# Replacements in an antibody Fv against the Roadblock/LAMTOR2 domain-containing protein

The target is the Roadblock/LAMTOR2 domain-containing protein from Candidatus Marsarchaeota group 2; the sequence shown may be one domain of it.

Target: MLSTEGVFPSATMYLMYRKVFKYAWIFNFKLSDLLKDIRGSLKSILDQHLKAVILIDRYGTQLASVSSIDLQRETLSKVSAVLYGSAERLGETLSRGSPRYIIIEYNNMVLCIVKTMSGKYVVVGVSDGYTQDIRSKLEGLSVKL

Starting design, an antibody Fv with a heavy chain (HC) and a light chain (LC), each numbered sequentially: VH: QVQLVQSGAEVKKPGSSVKVSCKASGGSLRLQQVSWVRQAPGQGLEWMGWIVSLFDKTNYAQKFQGRVIITADESSNTAYMELNSLKSEDTAVYYCAKEGGYNAYDDDSENIDALDIWGQGTMVTVSS VL: DIVLTQTPLSLPVSLGDQASISCRSSQSLLDSNGDNMLHWYLQKPGQSPKLLIYKASNRASGVPDRFSGSGSGTDFTLKISRVEAEDLGVYFCSQNVHITEITFGAGTKLELK

In silico complex, binder last:
């Protein structure tokens, strides 16, 4: 049984992820084409509530970014990386490891931050309101990365 | 825009190794495909290999397979090329260069997919 | 290996001349996206190579209109409509149609008569 609550990939899901990613290299992908495909995946999860999705590294560098609203994406990316790093340090202090996710609720806006399965990247989502679907969408994307 | 600055000239003895650095500024090396290209005096350009640090992938030209090691250090935003078992024929200027054209935003700008930014070059002289 | 053959290897010109450089590939350089993965670089004396033309016909940023590229598949041409002093140097074609290798032509030296 797959657990959607754990945010921890199962061994089976990890192995399936490895197989799909491995086959991408068999098709002679150029780096630019692969990054364009990643951006398409981000775009596919946008909807009436999830307005922006930004994939960043741990230093706040945008790897891919899609948005249906006007955002200062560079600033958001850098601040989100710092926030995630701080949350990791808190987890280390508490002997609990990395955060599963971060949610910040603003007036009529929710920021949701999820680490990718590889641990190398962070997915930042911006919505007009908090829902469980937003976290689930970001987590679904993060398994592929 | 990304800029690439290389380490200084080196004089090496045959049989030794050299490690040339290529520090990126103005952007993360993780987004870049970085190639190493050398040019012997009076000769043309010779591709040695590339690294894509986003995926921890390298690819080497057949001629250099087994002698060249290309790495990257994300914390210092620096790529490296190490060439082992040096011979006098390895005397050359060594360039790092990156492929351009990737845009992180969701606009439709065309990918360049060519070596659009080059380092200044590093002269490596192999002599006894 | 994909071999690129440049002609001529040396091209003497007078300033203001039109110049034309050929690059022929042993295999098609058309990729799965329909792009011709043939690029042109200029290396001026004592400098690093600089990208002029990418994907056969697209000028890189800052490259003057007097440079144009054409061709498809295996046969490609770089033209300079009016040679200026800053255009002198060695021109290389290059291909990266597959991720496994990048190759360069031998170069064409554009020099004053």
């Amino acid at each position: 049984m797959l657990s959607t609550e754990g945010v921890f990939p199962s061994a089976t899901m990890y192995l399936m992820y490895r197989k799909v990613f491995k086959y991408a290299w068999i098709f002679n992908f150029k780096l630019s084409d692969l990054l364009k495909d990643i951006r398409g995946s981000l775009k596919s999860i946008l909807d009436q509530h999830l307005k922006a999705v930004i994939l960043i590294d741990r230093y706040g560098t945008q790897l891919a970014s899609v948005s249906s609203i006007d955002l200062q994406r560079e600033t958001l990316s850098k601040v989100s990386a710092v926030l995630y790093g701080s949350a990791e340090r808190l987890g280390e202090t508490l002997s609990r490891g990395s955060p599963r996710y971060i949610i910040i609720e603003y007036n009529n806006m929710v920021l949701c931050i999820v680490k990718t399965m590889s641990g190398k990247y962070v997915v930042v989502g911006v919505s007009d309101g908090y829902t469980q679907d937003i976290r689930s969408k970001l987590e679904g994307l993060s398994v592929k990365l | 825009q990304v800029q690439l600055v290389q380490s200084g000239a080196e004089v090496k003895k045959p049989g030794s190794s050299v490690k040339v650095s290529c520090k990126a500024s103005g952007g993360s090396l993780r987004l870049q495909q970085v190639s190493w290209v050398r040019q012997a005096p009076g000769q043309g350009l010779e591709w040695m290999g590339w690294i894509v640090s986003l995926f921890d992938k390298t690819n080497y030209a057949q001629k250099f397979q087994g002698r060249v090691i290309i790495t990257a250090d994300e914390s210092s935003n620096t790529a490296y090329m190490e060439l082992n078992s040096l011979k006098s024929e390895d005397t050359a200027v060594y360039y790092c260069a990156k492929e351009g054209g990737y845009n992180a935003y969701d606009d439709d700008s065309e990918n360049i997919d060519a070596l659009d930014i080059w380092g200044q070059g590093t002269m490596v002289t192999v002599s006894s | 290996d994909i071999v690129l053959t440049q002609t001529p290897l040396s091209l003497p010109v007078s300033l203001g001349d039109q110049a034309s450089i050929s690059c022929r590939s042993s295999q098609s350089l058309l990729d799965s996206n329909g792009d011709n993965m043939l690029h042109w670089y200029l290396q001026k004396p004592g400098q690093s190579p600089k990208l002029l033309i990418y994907k056969a016909s697209n000028r890189a940023s800052g490259v003057p209109d007097r440079f144009s590229g054409s061709g498809s598949g295996t046969d490609f041409t770089l033209k300079i409509s009016r040679v200026e002093a800053e255009d002198l140097g060695v021109y290389f074609c290059s291909q990266n149609v597959h991720i496994t290798e990048i190759t360069f032509g031998a170069g064409t030296k554009l020099e004053l008569k």

Structures and binding effects alike were computed from models, and none has been tested by experiment.

1. The first design carried two replacements in the starting HC: S28->Y in CDR-H1 and D56->Y in CDR-H2. S28 had made only slight contact with the target's T61, while D56 had formed a salt bridge with the target's K120. The design ranked worse than its parent, so the starting sequence remained the parent. The model placed neither tyrosine reliably, so no new contacts can be described. Tyrosine has no negative charge to offer K120, and losing that salt bridge may have contributed, but the two replacements were made together and their effects can't be separated.

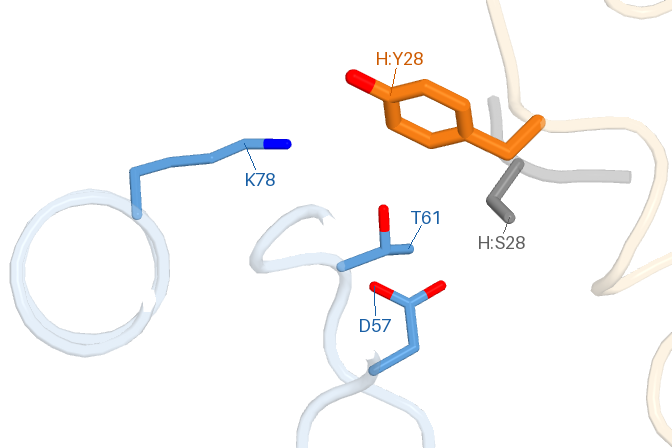
Close-up of HC S28->Y, with the old side chain in gray, the new one in orange and the target's D57, T61 and K78 in blue. These views use one predicted model apiece and draw its polar contacts as dashes; a bond that most other predictions lack is treated as absent in the text.

2. The next design changed one residue of CDR-H1, HC L31->R. In the parent, L31 had packed against the target's T61 and L63. The design ranked better and became the new parent, so R31 was carried forward. In the model, R31 still packed on T61, and its side chain also formed H-bonds to the backbone of the target's Q62 and L63. Other contacts shifted too: HC R30 gained packing on Y59 and HC F55 on L35, while the side chain of HC Y102 lost its H-bond to the backbone of L63. A likely reason for the gain is that arginine can reach polar backbone groups that leucine can't bond to.

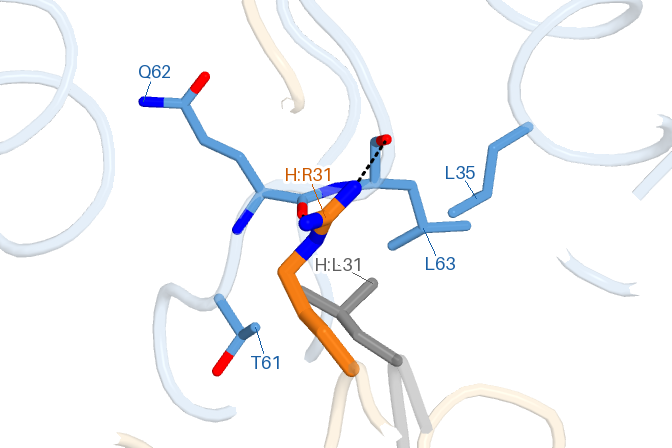
Close-up of HC L31->R with the target's L35, T61, Q62 and L63.

3. HC D106->E, in CDR-H3, lengthened an acidic side chain without changing its charge. In the parent's model, D106 sat near the target's R39 but made little contact with it. The design ranked about the same, and the parent was kept. E106 likewise touched R39 only lightly. Since both residues are negatively charged, the similar result is what one might expect at a position with so little contact.

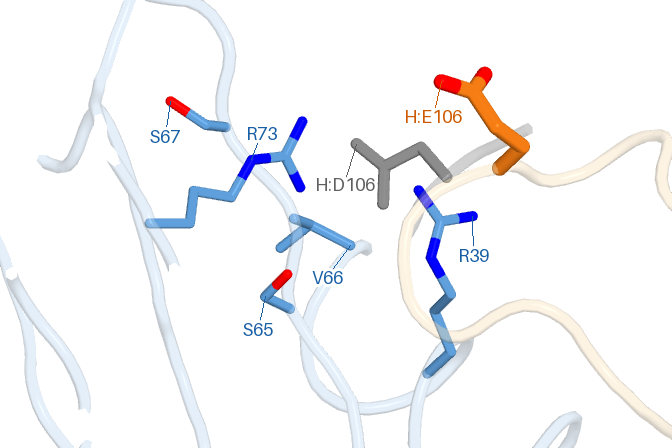
Close-up of HC D106->E with the target's R39, S65, V66, S67 and R73.

4. Two HC replacements were then combined: L54->P in CDR-H2 and Y102->S in CDR-H3. L54 had packed on the target's D57, T61 and L63, and its backbone had formed an H-bond to Y121. Y102 had packed on S32, L35, K36 and R39. The design ranked far worse, and the parent stood. Neither new residue was positioned with confidence. Both are smaller than the residues they replaced, so lost packing is a plausible cause, though the pair doesn't show which position mattered more.

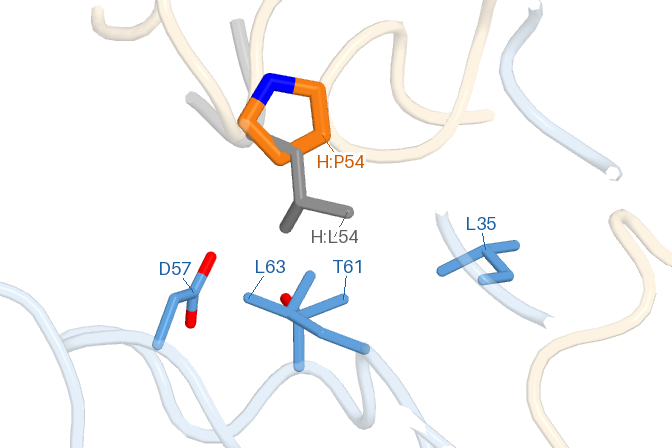
Close-up of HC L54->P with the target's L35, D57, T61 and L63.

5. Another pair followed in the same two HC loops: F55->Y in CDR-H2 and Y102->H in CDR-H3. F55 had been surrounded by the target's I26, L31, L34, L35, I38, L63 and Y121, while Y102 had covered S32, L35, K36 and R39. This design also ranked far worse than the parent, which was retained. The model gave no dependable position for either new side chain. Tyrosine would bring a polar hydroxyl into a mostly greasy pocket, which may have been costly, but the change at Y102 could equally have been responsible.

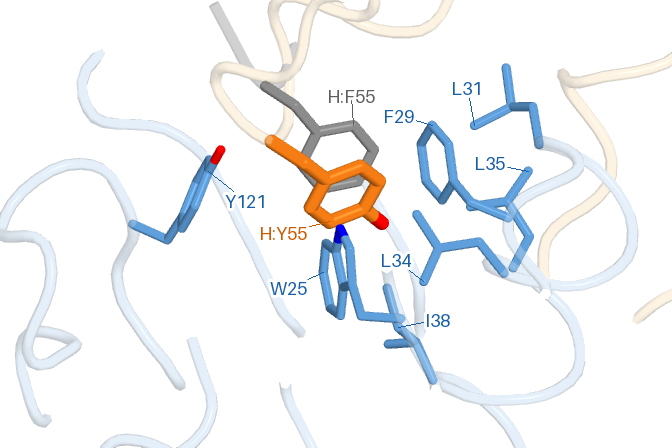
Close-up of HC F55->Y with the target's W25, F29, L31, L34, L35, I38 and Y121.

6. Position 106 of CDR-H3 was revisited with HC D106->Y, which exchanged a small acid for a large, neutral aromatic ring. The parent's D106 had only brushed R39. The design ranked worse and was not adopted. Y106 held no lasting contact with the target, and HC K57 lost its packing on the target's F27. These contacts explain little by themselves. One cautious inference is that a negative charge near the positively charged R39 was mildly useful, which would also fit the neutral result for glutamate.

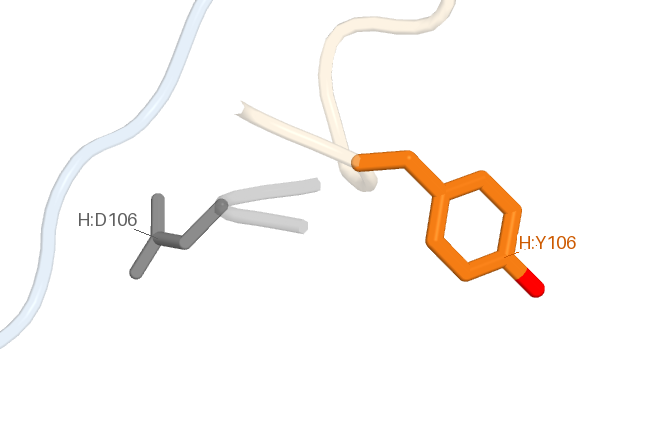
Close-up of HC D106->Y, with the old binder laid onto the new pose and no target residue close enough to be drawn.

7. HC F55->W tested the CDR-H2 pocket with a single replacement. As before, F55 had packed on the target's I26, L31, L34, L35, I38, L63 and Y121. The design ranked far worse, and F55 stayed in the parent. Tryptophan had no trustworthy placement in the model. It is aromatic, like phenylalanine, but larger, so the pocket may simply have lacked room for it. Here the loss can be assigned to position 55 alone.

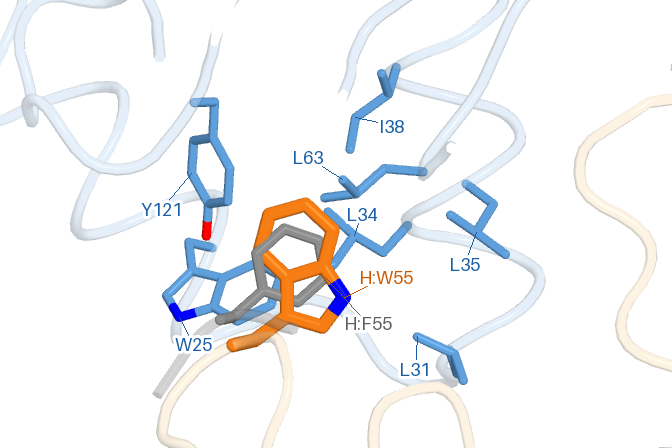
Close-up of HC F55->W with the target's W25, L31, L34, L35, I38, L63 and Y121.

8. Attention moved to the light chain with LC I99->V in CDR-L3, a slight trimming of a greasy side chain. I99 had packed on the target's F27, N28 and K30. The design ranked about the same, and the parent was left unchanged. V99 packed on F29 and K30 instead, while HC K57 lost its contact with F27. Isoleucine and valine are both nonpolar and close in size, which probably accounts for the small effect.

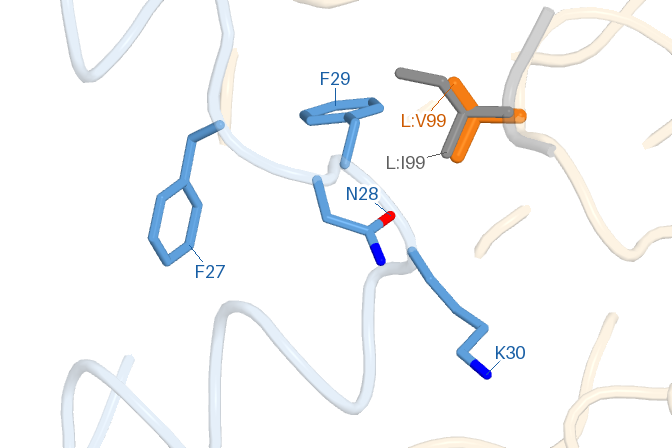
Close-up of LC I99->V with the target's F27, N28, F29 and K30.

9. The following design paired HC D56->I in CDR-H2 with HC A104->Y in CDR-H3. D56 had its salt bridge with the target's K120, and the backbone of A104 had formed an H-bond with the backbone of S65. The design ranked far worse, and both original residues were kept. Neither replacement could be placed with confidence. Isoleucine can't form a salt bridge with K120, and tyrosine is much bulkier than alanine, so either change might have done the damage.

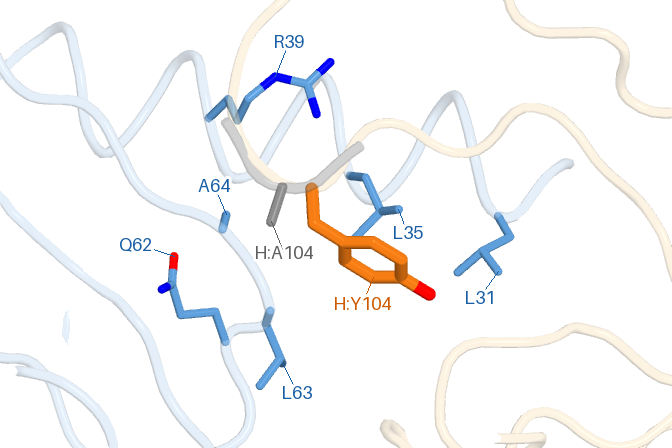
Close-up of HC A104->Y with the target's L31, L35, R39, Q62, L63 and A64.

10. HC L54->D put an acid into CDR-H2 on its own. L54 had packed on the target's D57, T61 and L63, with its backbone forming an H-bond to Y121. The design ranked far worse, and L54 remained. The model offered no clear position for D54. A negative charge would be poorly suited to a site beside both the greasy L63 and the negatively charged D57, which is a likely explanation for so large a drop.

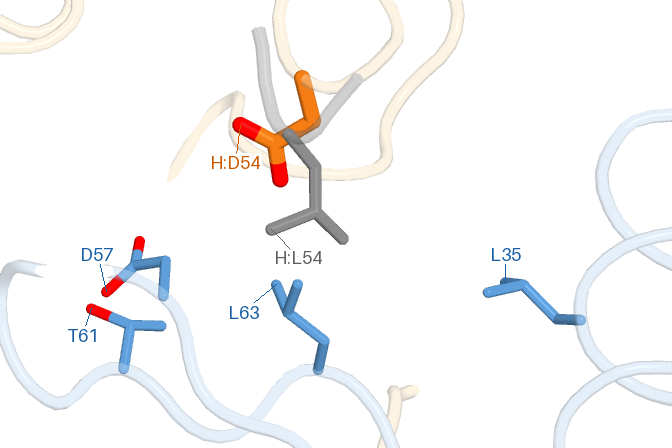
Close-up of HC L54->D with the target's L35, D57, T61 and L63.

11. One replacement in each chain came next: HC N111->A in CDR-H3 and LC I99->T in CDR-L3. N111 had packed on the target's S32, and I99 on F27, N28 and K30. The design ranked better and became the new parent, carrying A111 and T99 along with R31. A111 now made only faint contact with S32. The side chain of T99 formed an H-bond to the backbone of F27 and packed on F29. Nearby, HC D113 gained a salt bridge with the target's K30, although LC K55, also positive, came close to the same lysine. The new polar contacts may explain the gain, but it can't be credited to either replacement alone.

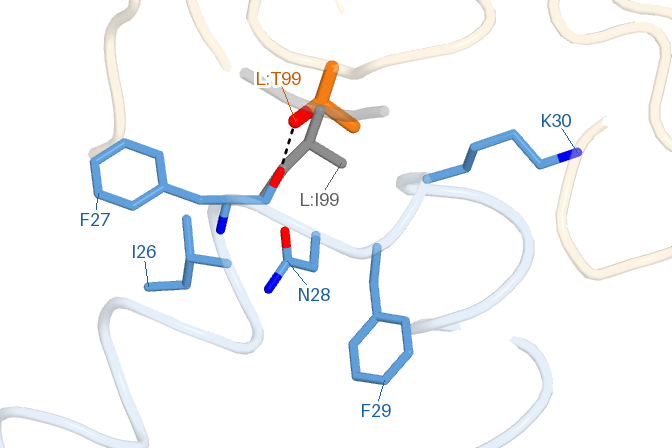
Close-up of LC I99->T with the target's I26, F27, N28, F29 and K30.

12. HC D56->W replaced the CDR-H2 acid by itself. D56 had formed a salt bridge with the target's K120. The design ranked worse, and D56 was retained. W56 did pack on K120 and Y121, and HC W50 and V52 gained contact with F29. Against that, LC M37 lost its packing on K30, and LC T99 lost its H-bond to the backbone of F27. The likeliest reason is that a neutral ring, even a large one, didn't make up for the lost charge pairing with K120.

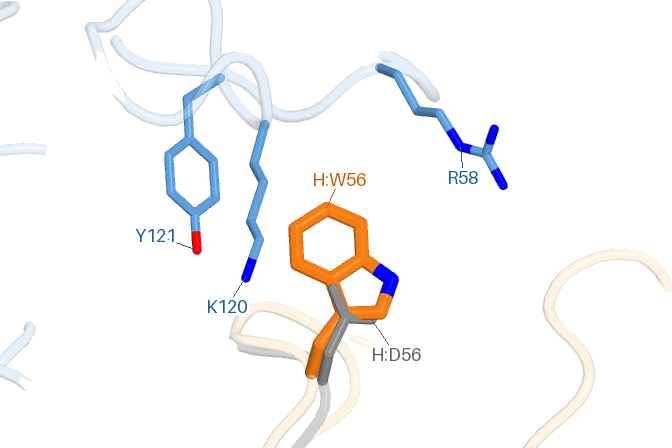
Close-up of HC D56->W with the target's R58, K120 and Y121.

13. HC L54->I exchanged one greasy side chain in CDR-H2 for another of the same size but different branching. In the current parent, L54 had packed on the target's D57 and L63, with its backbone forming an H-bond to Y121. The design ranked better, and I54 was carried forward in a new parent. I54 kept all of these contacts and also packed on T61. That added contact is a modest but plausible reason for the gain, since the residue remained fully nonpolar.

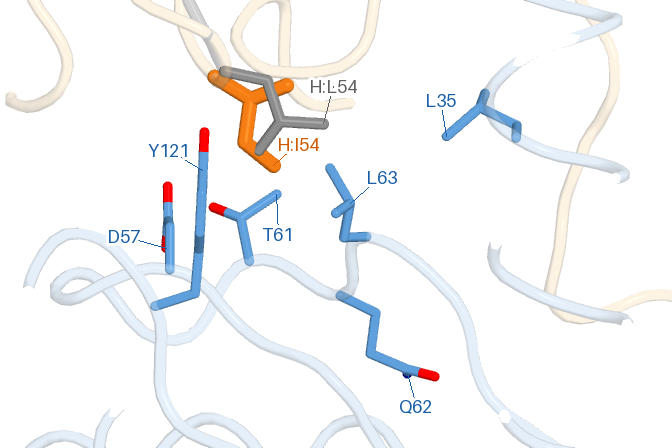
Close-up of HC L54->I with the target's L35, D57, T61, Q62, L63 and Y121.

14. HC R31->H returned to the CDR-H1 position that had earlier changed from leucine to arginine. In this parent, R31 had packed on the target's T61. The design ranked worse, and R31 was kept. H31 lay near the target's L31, L35, T61 and Q62 but touched them only lightly. Histidine is shorter than arginine, which probably left it less able to hold the contact with T61.

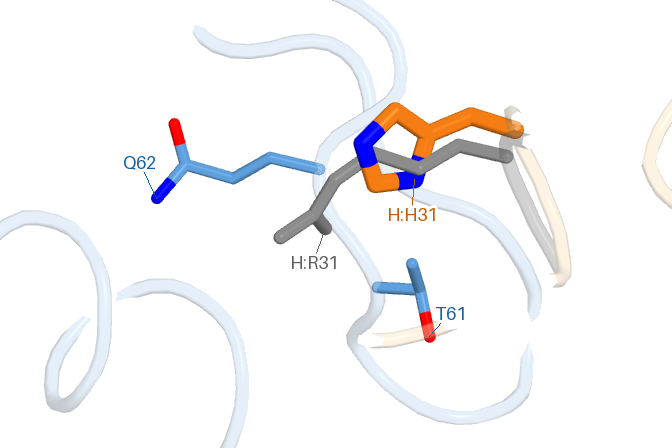
Close-up of HC R31->H with the target's T61 and Q62.

15. The last design combined two CDR-H2 replacements, HC V52->N and HC D56->S. V52 had packed on the target's L31, and D56 had formed its salt bridge with K120. The design ranked far worse, leaving the parent unchanged. Neither new side chain was located reliably. Asparagine is polar where valine had met a greasy leucine, and serine carries no charge for K120. Either loss could have contributed, and their shares are unknown.

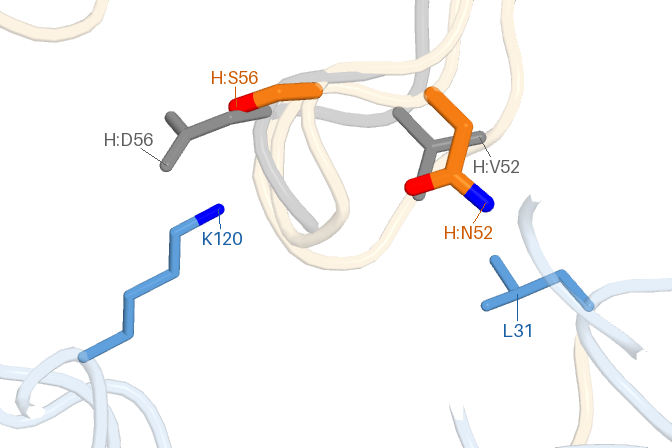
Close-up of HC V52->N and HC D56->S with the target's L31 and K120.

The best design overall was therefore the one from paragraph 13, with HC L31->R, HC L54->I, HC N111->A and LC I99->T. It ranked far better than the starting design, though its modeled interface deserves only moderate confidence.

Final design: VH: QVQLVQSGAEVKKPGSSVKVSCKASGGSLRRQQVSWVRQAPGQGLEWMGWIVSIFDKTNYAQKFQGRVIITADESSNTAYMELNSLKSEDTAVYYCAKEGGYNAYDDDSEAIDALDIWGQGTMVTVSS VL: DIVLTQTPLSLPVSLGDQASISCRSSQSLLDSNGDNMLHWYLQKPGQSPKLLIYKASNRASGVPDRFSGSGSGTDFTLKISRVEAEDLGVYFCSQNVHTTEITFGAGTKLELK

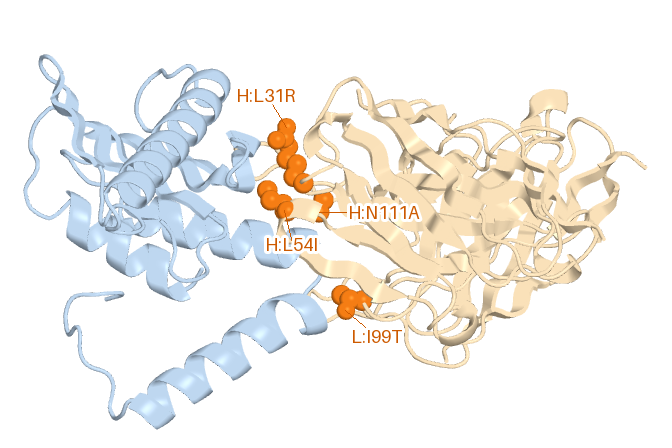
The whole final complex, with the target in pale blue, the binder in pale orange and the side chains that differ from the start as orange spheres.

What the predictions favor on this target is a greasy center with charged and polar contacts around it. At the center, HC F55 fills a pocket lined by the target's W25, L31, L34, L35, I38, L63 and Y121. Phenylalanine is the side chain to keep: tryptophan alone ranked far worse, as did tyrosine in a pair. Beside it, HC 54 calls for a branched, nonpolar residue, with isoleucine preferred to leucine and aspartate strongly disfavored. Proline there also fared badly, but only alongside a second change.

Around this center, charge matters. HC D56 pairs with the target's K120, and every design that replaced it ranked lower; only tryptophan was tested alone, so the evidence for the other residues is weaker. At HC 31, arginine outranked both leucine and histidine against the strand containing T61. HC 106 tolerates either acid but not tyrosine. Near the target's K30, an acid such as HC D113 looks useful, though it was never varied.

Other positions call for more caution. Threonine at LC 99 arrived together with HC N111->A, so its benefit is unproven, while valine there made no clear difference. HC V52, Y102 and A104 all touch the target in the final model, but they were changed only in pairs that ranked far worse. Keeping them is the prudent choice until each is tested singly. Above all, the predictions warn against putting polar or oversized side chains into the greasy center, and against giving up the negative charge that faces K120.